The starting design is a nanobody that, as modelled, rests all three of its complementarity-determining regions (CDRs) on an ABM domain-containing protein, covering a strand and the neighbouring helices. Structures and outcomes alike are computed rather than measured, with every effect taken from a prediction of the interface.

Target sequence: MSRVTFVSRMTVKEGREADFVRLCKQLTEKVHASEPDTLYYEFFRLREPRRYAVIESFASQEAEEAHMNSAALAELGPGIIDCLDGEYVREYLDPFEAP

Starting nanobody: QVQLQESGGGLVAAGGSLRLSCAASGNTRNLLLVGWYRQAPGKERELVASIFLNVKANYADSVKGRFTISRDNAKNTVYLAMASLKPEDTAVYYCAAADRVRGPIDDITESDFDYWGQGTQVTVSS

In silico complex, binder last:
């Protein structure tokens, strides 16, 4: 019923950015092809060195959970996490008129 | 505010199996890191298993191949499946969770966890 949106910010290990970007692109492609209830899914470079974010929006909590349990994430997630270093923060974003 | 409650402990013969459960309540949506610790009498509490973003699991060398951590986000529950149990696995097992990671992702310590359960006793008889 309620849309779920969050941004996650992360840091990538020195020397691993090319692998990170490649894996993120592969994951994004699979999400777009297989998850009709994932309304937005994109990774971004931040302007600070080695800093990245992903913005994810789902039609419902159930859609969020389906993504979190997906074969695509199980396949590609471990490699993406292996590229990470330091802080990882997820911030949920609620609309002004949340039900 | 998150509350964790373990269950499923008990007495089991060596070679046996148990499954521990950790029920989470409160603001559970942003639990990024979940883990299981254990403390045997007279010993320091040690990490047994952890799982990050429901994707990357880590295990103590002493339990690799025998224990499996998993998470069911729909039920807000974390599991520790323990097989081929040994007397040295006897301990109080604690569930722990965090809603952010501030340090190296590949070097998880107790200070990384914000929420802890009360513990459940596992006793393995020889």
């Amino acid at each position: 019923m309620s849309r779920v949106t969050f941004v996650s910010r992360m840091t990538v290990k020195e020397g691993r950015e090319a692998d990170f970007v490649r894996l993120c692109k592969q994951l994004t492609e699979k999400v777009h092809a297989s998850e009709p209830d994932t309304l937005y899914y994109e990774f971004f470079r931040l302007r600070e060195p080695r800093r990245y974010a992903v913005i994810e929006s789902f039609a419902s909590q159930e859609a969020e959970e389906a993504h979190m349990n997906s074969a695509a994430l199980a396949e590609l997630g471990p490699g993406i996490i292996d590229c990470l270093d330091g802080e990882y923060v997820r911030e949920y974003l609620d609309p002004f008129e949340a039900p | 505010q998150v509350q964790l409650q373990e269950s499923g402990g008990g007495l089991v013969a060596a070679g046996g199996s148990l499954r521990l459960s950790c029920a989470a309540s409160g603001n559970t949506r942003n639990l990024l890191l979940v883990g299981w610790y254990r403390q045997a009498p007279g010993k320091e509490r040690e990490l047994v298993a952890s799982i990050f973003l429901n994707v990357k699991a880590n295990y103590a060398d002493s339990v690799k191949g025998r224990f499996t951590i998993s998470r069911d986000n729909a039920k807000n529950t974390v599991y520790l499946a323990m097989a081929s149990l040994k007397p040295e696995d006897t301990a109080v097992y604690y569930c722990a969770a965090a809603d952010r990671v501030r340090g190296p992702i590949d070097d998880i310590t107790e200070s990384d966890f914000d929420y802890w359960g009360q513990g459940t006793q596992v006793t393995v008889s020889s």

Numbering is sequential along each chain and follows no antibody scheme. In CDR1, Arg29, Asn30 and Leu32 meet the target around Tyr88, Arg90 and Tyr92, with Arg29 also reaching Gln61 and Glu64. In CDR2, Phe52 and Leu53 lie against target Ile81 and Tyr88, Val55 occupies a nonpolar patch between helices, Asn54 hydrogen bonds to target Asn69, and Lys56 forms a salt bridge with target Asp82. CDR3 pairs Arg100 with target Glu87 and the backbone of Val101 with that of target Tyr88. All edits are to the nanobody, and each variant is compared with the parent sequence, the best design up to that point.

Val55Ile + Ile105Arg alters the CDR2 valine lying on target Leu73, Gly77, Pro78 and Ile81, and the CDR3 isoleucine on target Leu84. The variant ranks better and becomes the parent sequence. Ile55 keeps the same neighbours, Arg105 makes a backbone hydrogen bond to target Asp85, and Asn54 loses its bond to target Asn69. Isoleucine may fill the patch more completely, although either edit could be responsible.

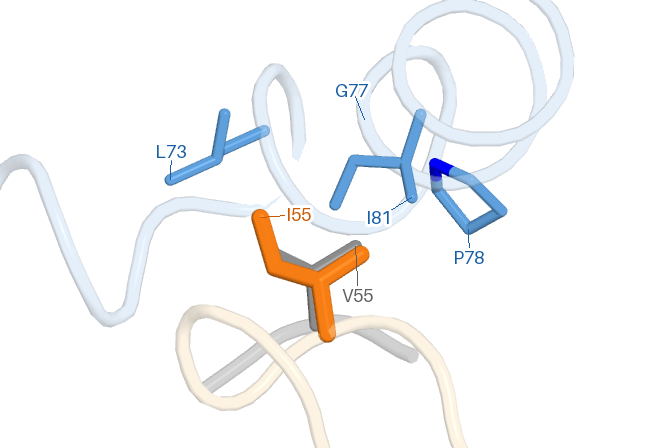
Val55Ile beside target Leu73, Gly77, Pro78 and Ile81, with the old side chain gray, the new one orange and target residues blue. Dashes in these pictures mark polar contacts in a single prediction; the description keeps to bonds found in a majority of the models.

In Val34Ala + Val101Gly + Asp114Ser, only Val101 has a steady contact beforehand, its backbone bond to target Tyr88. The predicted effect is positive, and all three edits are carried forward. Gly101 keeps that bond, Asn54 now bonds to target Asn69 and the Met68 backbone, and Leu53 withdraws from target Ile81 and Tyr88. Glycine might let CDR3 settle more easily along the strand, but its share is not isolated.

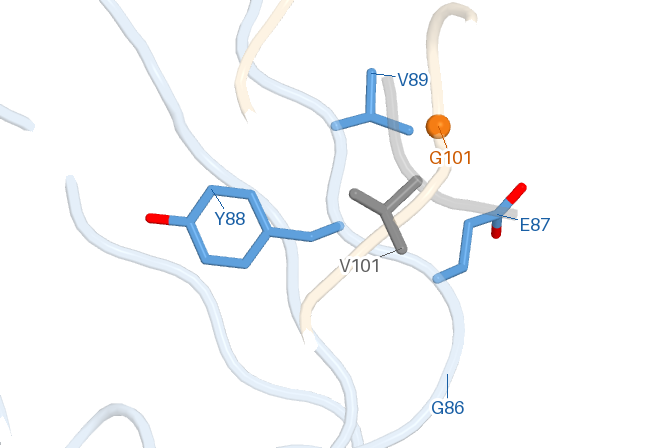
Val101Gly with target Gly86, Glu87, Tyr88 and Val89.

Leu53Gly + Lys56Asn replaces a CDR2 leucine that now only grazes the target, and the lysine that lies on target Pro78 and Ile81 and pairs with Asp82. This variant ranks worse. Neither new residue holds a steady contact, and new polar contacts to target Glu64 and Glu65 elsewhere do not compensate. Losing the lysine's charge and long aliphatic stem is a plausible cost.

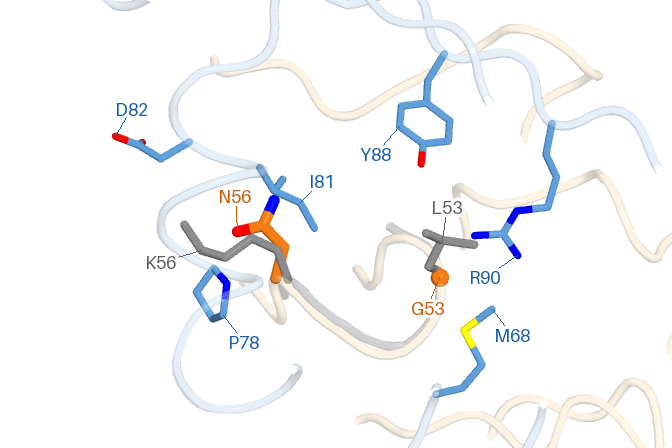
Lys56Asn and Leu53Gly with target Met68, Pro78, Ile81, Asp82, Tyr88 and Arg90.

Phe52Ser + Arg100Ser + Gly101His changes the ring resting on target Ile81 and Tyr88, an arginine brushing target Val89, and the glycine bonded to the strand. Binding is predicted to be greatly impaired. The nanobody has no reliable placement, so new contacts cannot be read. Serine would leave the ring's nonpolar site uncovered, though any of the edits may contribute.

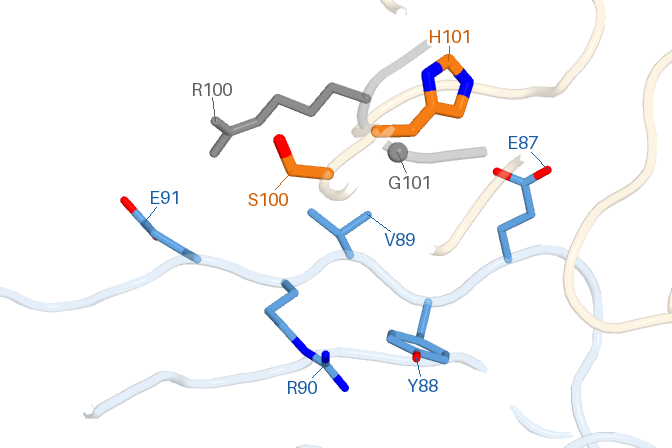
Gly101His and Arg100Ser near the target strand from Glu87 to Glu91.

Ile55Leu + Arg100His exchanges the isoleucine on the helical patch, here including target Met68, for its isomer, and replaces the same lightly engaged arginine. The variant ranks far worse, again without a dependable binding orientation. Leucine branches farther from the backbone and may fit poorly, but the loss of Arg100 is an equally open explanation.

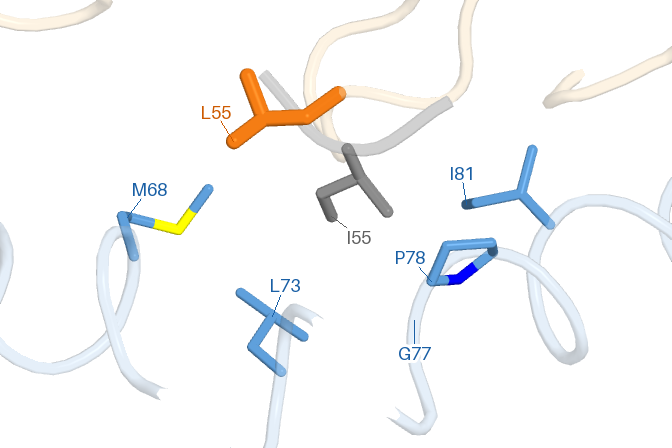
Ile55Leu with target Met68, Leu73, Gly77, Pro78 and Ile81.

Arg105Leu acts on a CDR3 residue that by now makes only marginal contact with target Asp85. The edit is predicted to be beneficial and joins the parent sequence. Leu105 has no steady target contact, yet Arg100 regains its salt bridge with target Glu87 and Leu32 returns to target Arg90. Meanwhile Pro104 leaves target Ile81 and Leu84, and Asp106 parts from target Lys13. The benefit appears indirect, perhaps through the way the loop sits.

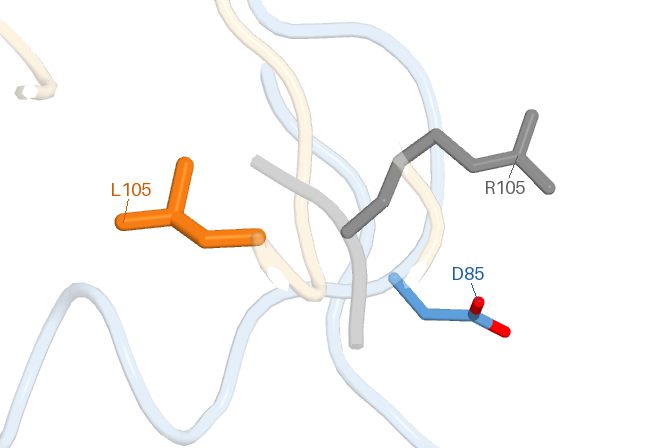
Arg105Leu near target Asp85.

Asn30Gly + Gly101Val removes the CDR1 side chain that lies on target Arg90 and bonds to its backbone, and restores valine opposite target Tyr88. The predicted effect is negative. Gly30 merely skims target Tyr92. Val101 keeps the backbone bond and adds side-chain contact with Tyr88, but Gly103 loses its backbone bond to target Gly86. Weakened pairing at either end of the strand could account for the result.

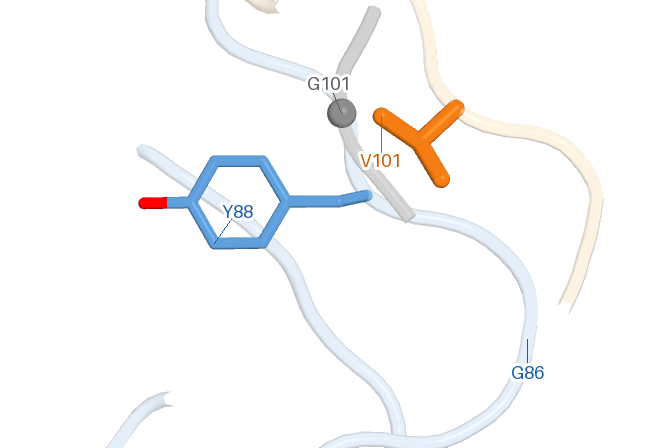
Gly101Val with target Gly86 and Tyr88.

Ile55Gln puts an amide in place of the hydrocarbon on target Leu73, Gly77, Pro78 and Ile81. It is predicted to be strongly deleterious, and no well-defined complex emerges. As a lone edit, it shows how much depends on this position. The patch probably offers too few hydrogen-bonding partners to repay the removal of water from a polar group.

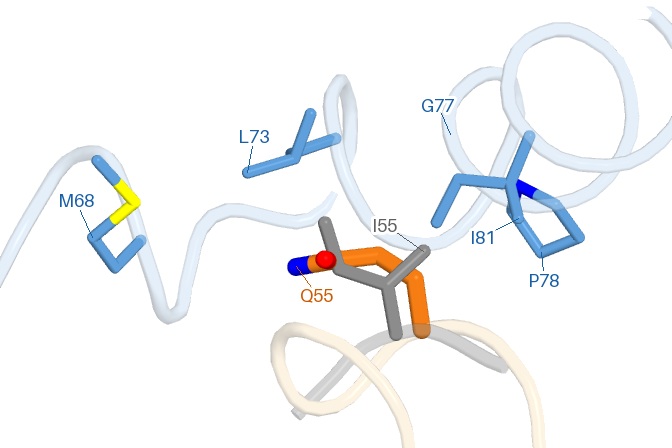
Ile55Gln among target Met68, Leu73, Gly77, Pro78 and Ile81.

Arg29Leu + Ile55Pro changes that isoleucine together with the CDR1 arginine, which rests on target Tyr92 and makes a backbone hydrogen bond to it. The variant ranks far below the parent sequence, and its position on the target is uncertain. Proline is nonpolar but short, and it constrains the backbone, so it could distort CDR2. The effect of Leu29 cannot be separated.

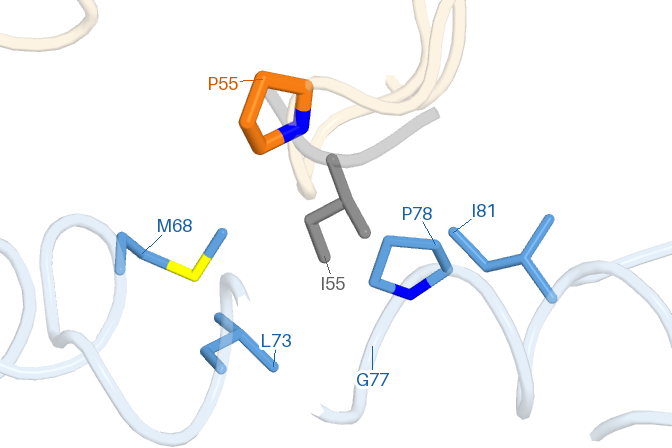
Ile55Pro with target Met68, Leu73, Gly77, Pro78 and Ile81.

Thr28Ser + Leu32Ile modifies two CDR1 residues, a threonine with no steady contact and the leucine on target Tyr88 and Arg90. The pair is predicted to improve binding and is retained. Ile32 touches the same residues, while Leu53 gains contact with target Arg90, Arg102 with target Gly86, and Pro104 with target Lys13. These scattered gains suggest a better seating of the loops, attributable to neither edit alone.

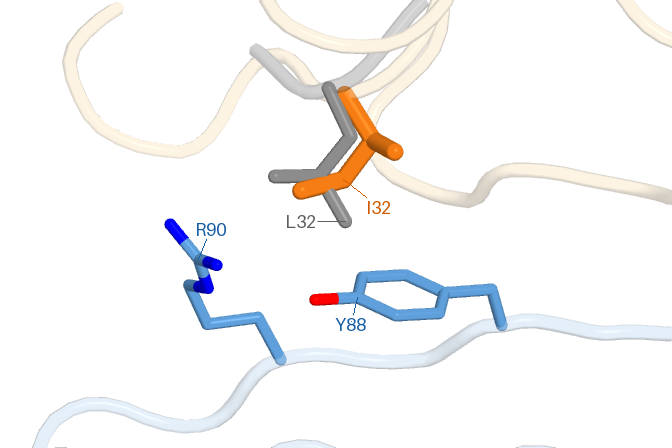
Leu32Ile against target Tyr88 and Arg90.

Asn30Ile + Gly101Leu + Pro104Arg replaces the asparagine on target Arg90 and Tyr92, the glycine paired with target Tyr88, and the proline on target Lys13. The predicted effect is strongly negative. Leu101 lies against Tyr88 and Arg104 forms a salt bridge with target Asp85, but Ile30 keeps only Tyr92, and CDR2 loses contacts with target Met68, Leu84 and Arg90. The new interactions seem not to repay those displaced.

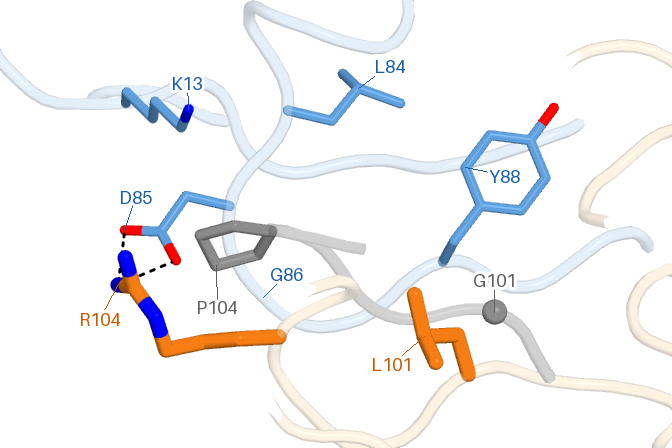
Gly101Leu and Pro104Arg with target Lys13, Leu84, Asp85, Gly86 and Tyr88.

Gly103Leu adds a side chain where the CDR3 backbone bonds to target Gly86. It ranks far worse. The nanobody shifts, with Leu103 pairing with target Tyr88 instead and Asn30 moving from target Arg90 to Glu64. The original alignment probably needs the small size or backbone freedom of glycine.

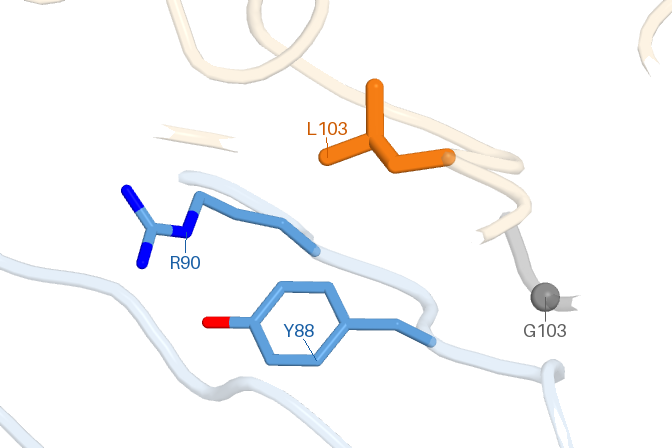
Gly103Leu with target Tyr88 and Arg90.

Leu53Val shortens the CDR2 residue that now lies on target Arg90. A large impairment of binding is predicted. Val53 only brushes target Met68 and Arg90, Asn30 no longer packs against Arg90, and Arg102 leaves target Gly86. Reduced reach may contribute, but the contacts do not explain the size of the drop, since an earlier variant with glycine here fell less against its own parent.

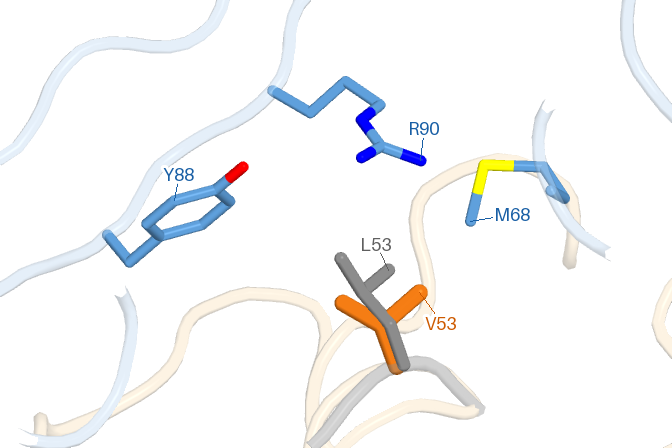
Leu53Val near target Met68, Tyr88 and Arg90.

Asn54Ser + Ile55Val trims both the asparagine bonded to target Asn69 and the Met68 backbone, and the isoleucine on the helical patch. This combination ranks worse. Val55 preserves the patch contacts, whereas Ser54 has no steady partner and Leu53 slips off target Arg90. Serine is probably too short to make the amide's bonds, though the smaller valine may also cost something.

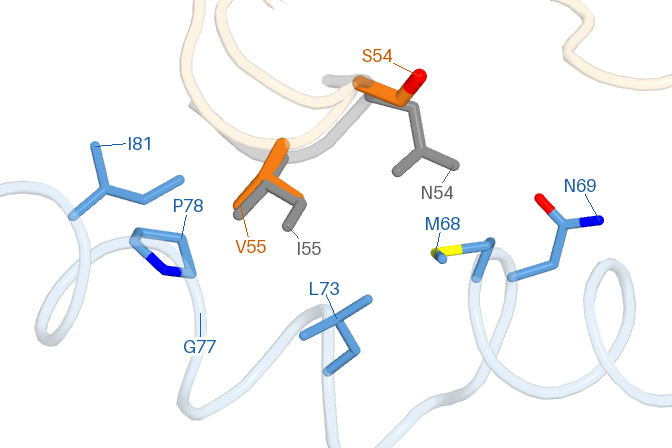
Ile55Val and Asn54Ser with target Met68, Asn69, Leu73, Gly77, Pro78 and Ile81.

Asn30Phe substitutes an aromatic ring for the amide that lies on target Arg90 and Tyr92 and bonds to the Arg90 backbone. The edit is predicted to be deleterious. Phe30 touches both residues but cannot make the hydrogen bond, and Arg29, Leu53 and Arg102 each lose a contact. The position appears to need a polar link more than nonpolar bulk.

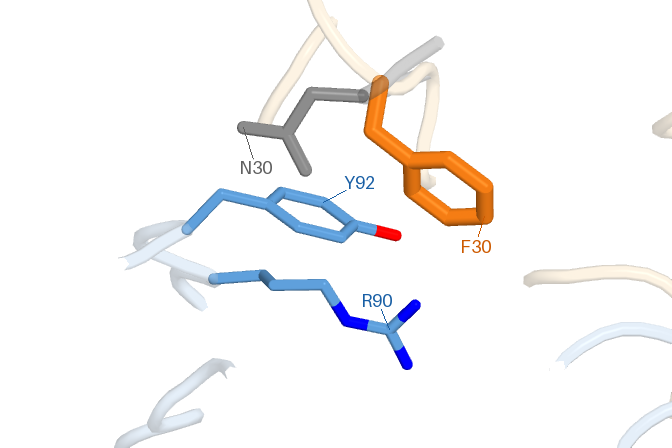
Asn30Phe against target Arg90 and Tyr92.

Asn30Gly + Ile55Pro alters the same asparagine on the strand and the isoleucine on the helices. The variant ranks far worse, and the prediction settles on no trustworthy arrangement. Gly30 previously appeared in a variant that stayed in place, whereas both Pro55 variants do not, which points toward the proline without isolating it.

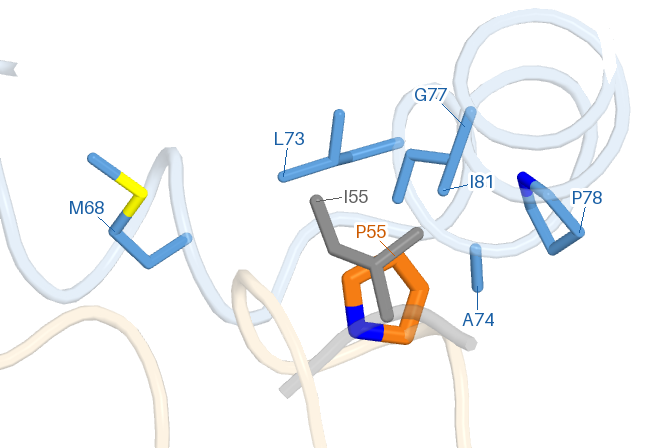
Ile55Pro with target Met68, Leu73, Ala74, Gly77, Pro78 and Ile81.

Ile32Glu + Pro104Tyr changes the isoleucine on target Tyr88 and Arg90 and the proline on target Lys13. The combination is predicted to impair binding severely. Tyr104 spreads across target Ile81, Leu84 and Tyr88 and bonds to the backbone of Asp85 and Gly86. Glu32, despite its complementary charge, forms no salt bridge with Arg90, and Asn30 also loses that residue. Disruption of CDR1 may outweigh the new contacts, or the tyrosine may itself be disruptive.

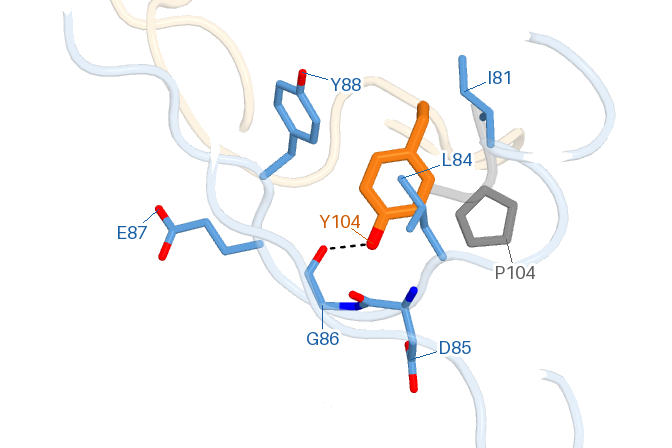
Pro104Tyr with target Ile81, the stretch from Leu84 to Glu87, and Tyr88.

Ile32Tyr enlarges the residue lying across target Tyr88 and Arg90. The predicted effect is large and negative. Tyr32 retains only Tyr88, Asn30 loses its hold on Arg90, and Arg100 stops packing against target Glu87. The ring is probably too bulky for a site that accepts leucine and isoleucine.

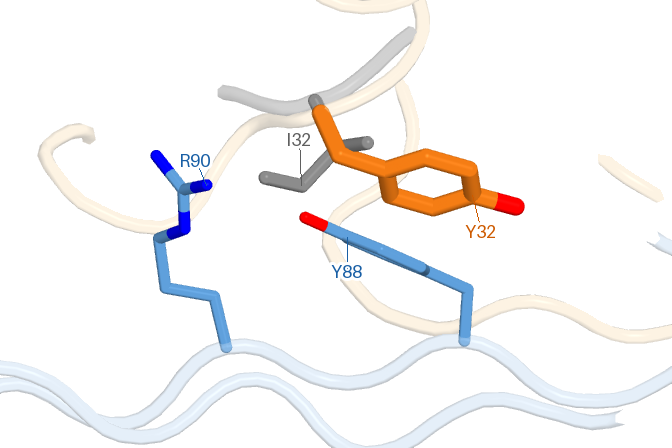
Ile32Tyr with target Tyr88 and Arg90.

Leu53Tyr + Gly101Glu + Gly103His replaces the leucine on target Arg90 and the glycines paired with target Tyr88 and Gly86. It ranks far worse than the parent sequence. Tyr53 hydrogen bonds to Arg90, but the nanobody shifts: Glu101 now pairs with the Arg90 backbone and His103 with that of Tyr88, while Asn30 and Ile32 lose contacts. CDR3 has slid two residues along the strand. The resemblance to Gly103Leu implicates position 103, although the other edits may add to the loss.

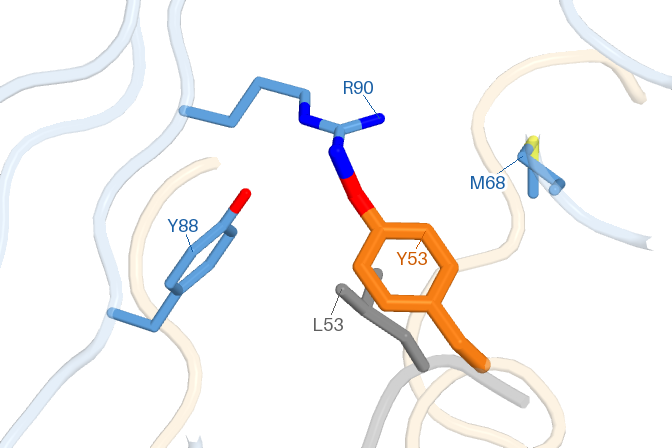
Leu53Tyr with target Met68, Tyr88 and Arg90.

The best design overall carries Thr28Ser + Leu32Ile + Val34Ala + Val55Ile + Val101Gly + Ile105Leu + Asp114Ser. It ranks far better than the starting design, and its interface is predicted with confidence.

Final nanobody: QVQLQESGGGLVAAGGSLRLSCAASGNSRNLILAGWYRQAPGKERELVASIFLNIKANYADSVKGRFTISRDNAKNTVYLAMASLKPEDTAVYYCAAADRGRGPLDDITESDFSYWGQGTQVTVSS

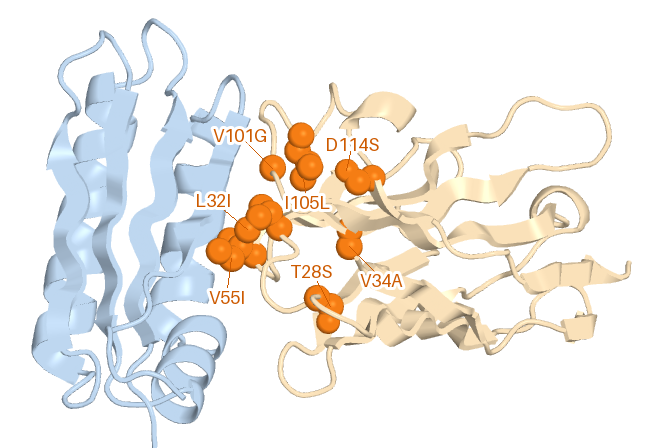
The whole final complex, with the target pale blue, the nanobody pale orange and side chains that differ from the start as orange spheres.

On the target's helices, the predictions favor a nonpolar, β-branched residue at nanobody position 55, isoleucine in the best design, covering target Leu73, Gly77, Pro78 and Ile81. They support keeping Phe52 on target Ile81 and Tyr88, Asn54 bonded to target Met68 and Asn69, and Lys56 paired with target Asp82, although these were changed only in combination. Along the strand, they favor a small amide at position 30 for the target Arg90 backbone, a compact aliphatic residue at 32, and leucine at 53. In CDR3, they favor Arg100 beside target Glu87 and glycines at 101 and 103 for backbone pairing with target Tyr88 and Gly86, with the evidence firmest for 103. Leucine is preferred to arginine at 105 despite making no steady contact.

The predictions disfavor glutamine and probably proline at 55, rings at 30 and 32, valine at 53, and bulky side chains at 103. Above all, they argue against adding contacts at the expense of the backbone hydrogen bonds that keep CDR1 and CDR3 aligned with the target's strand.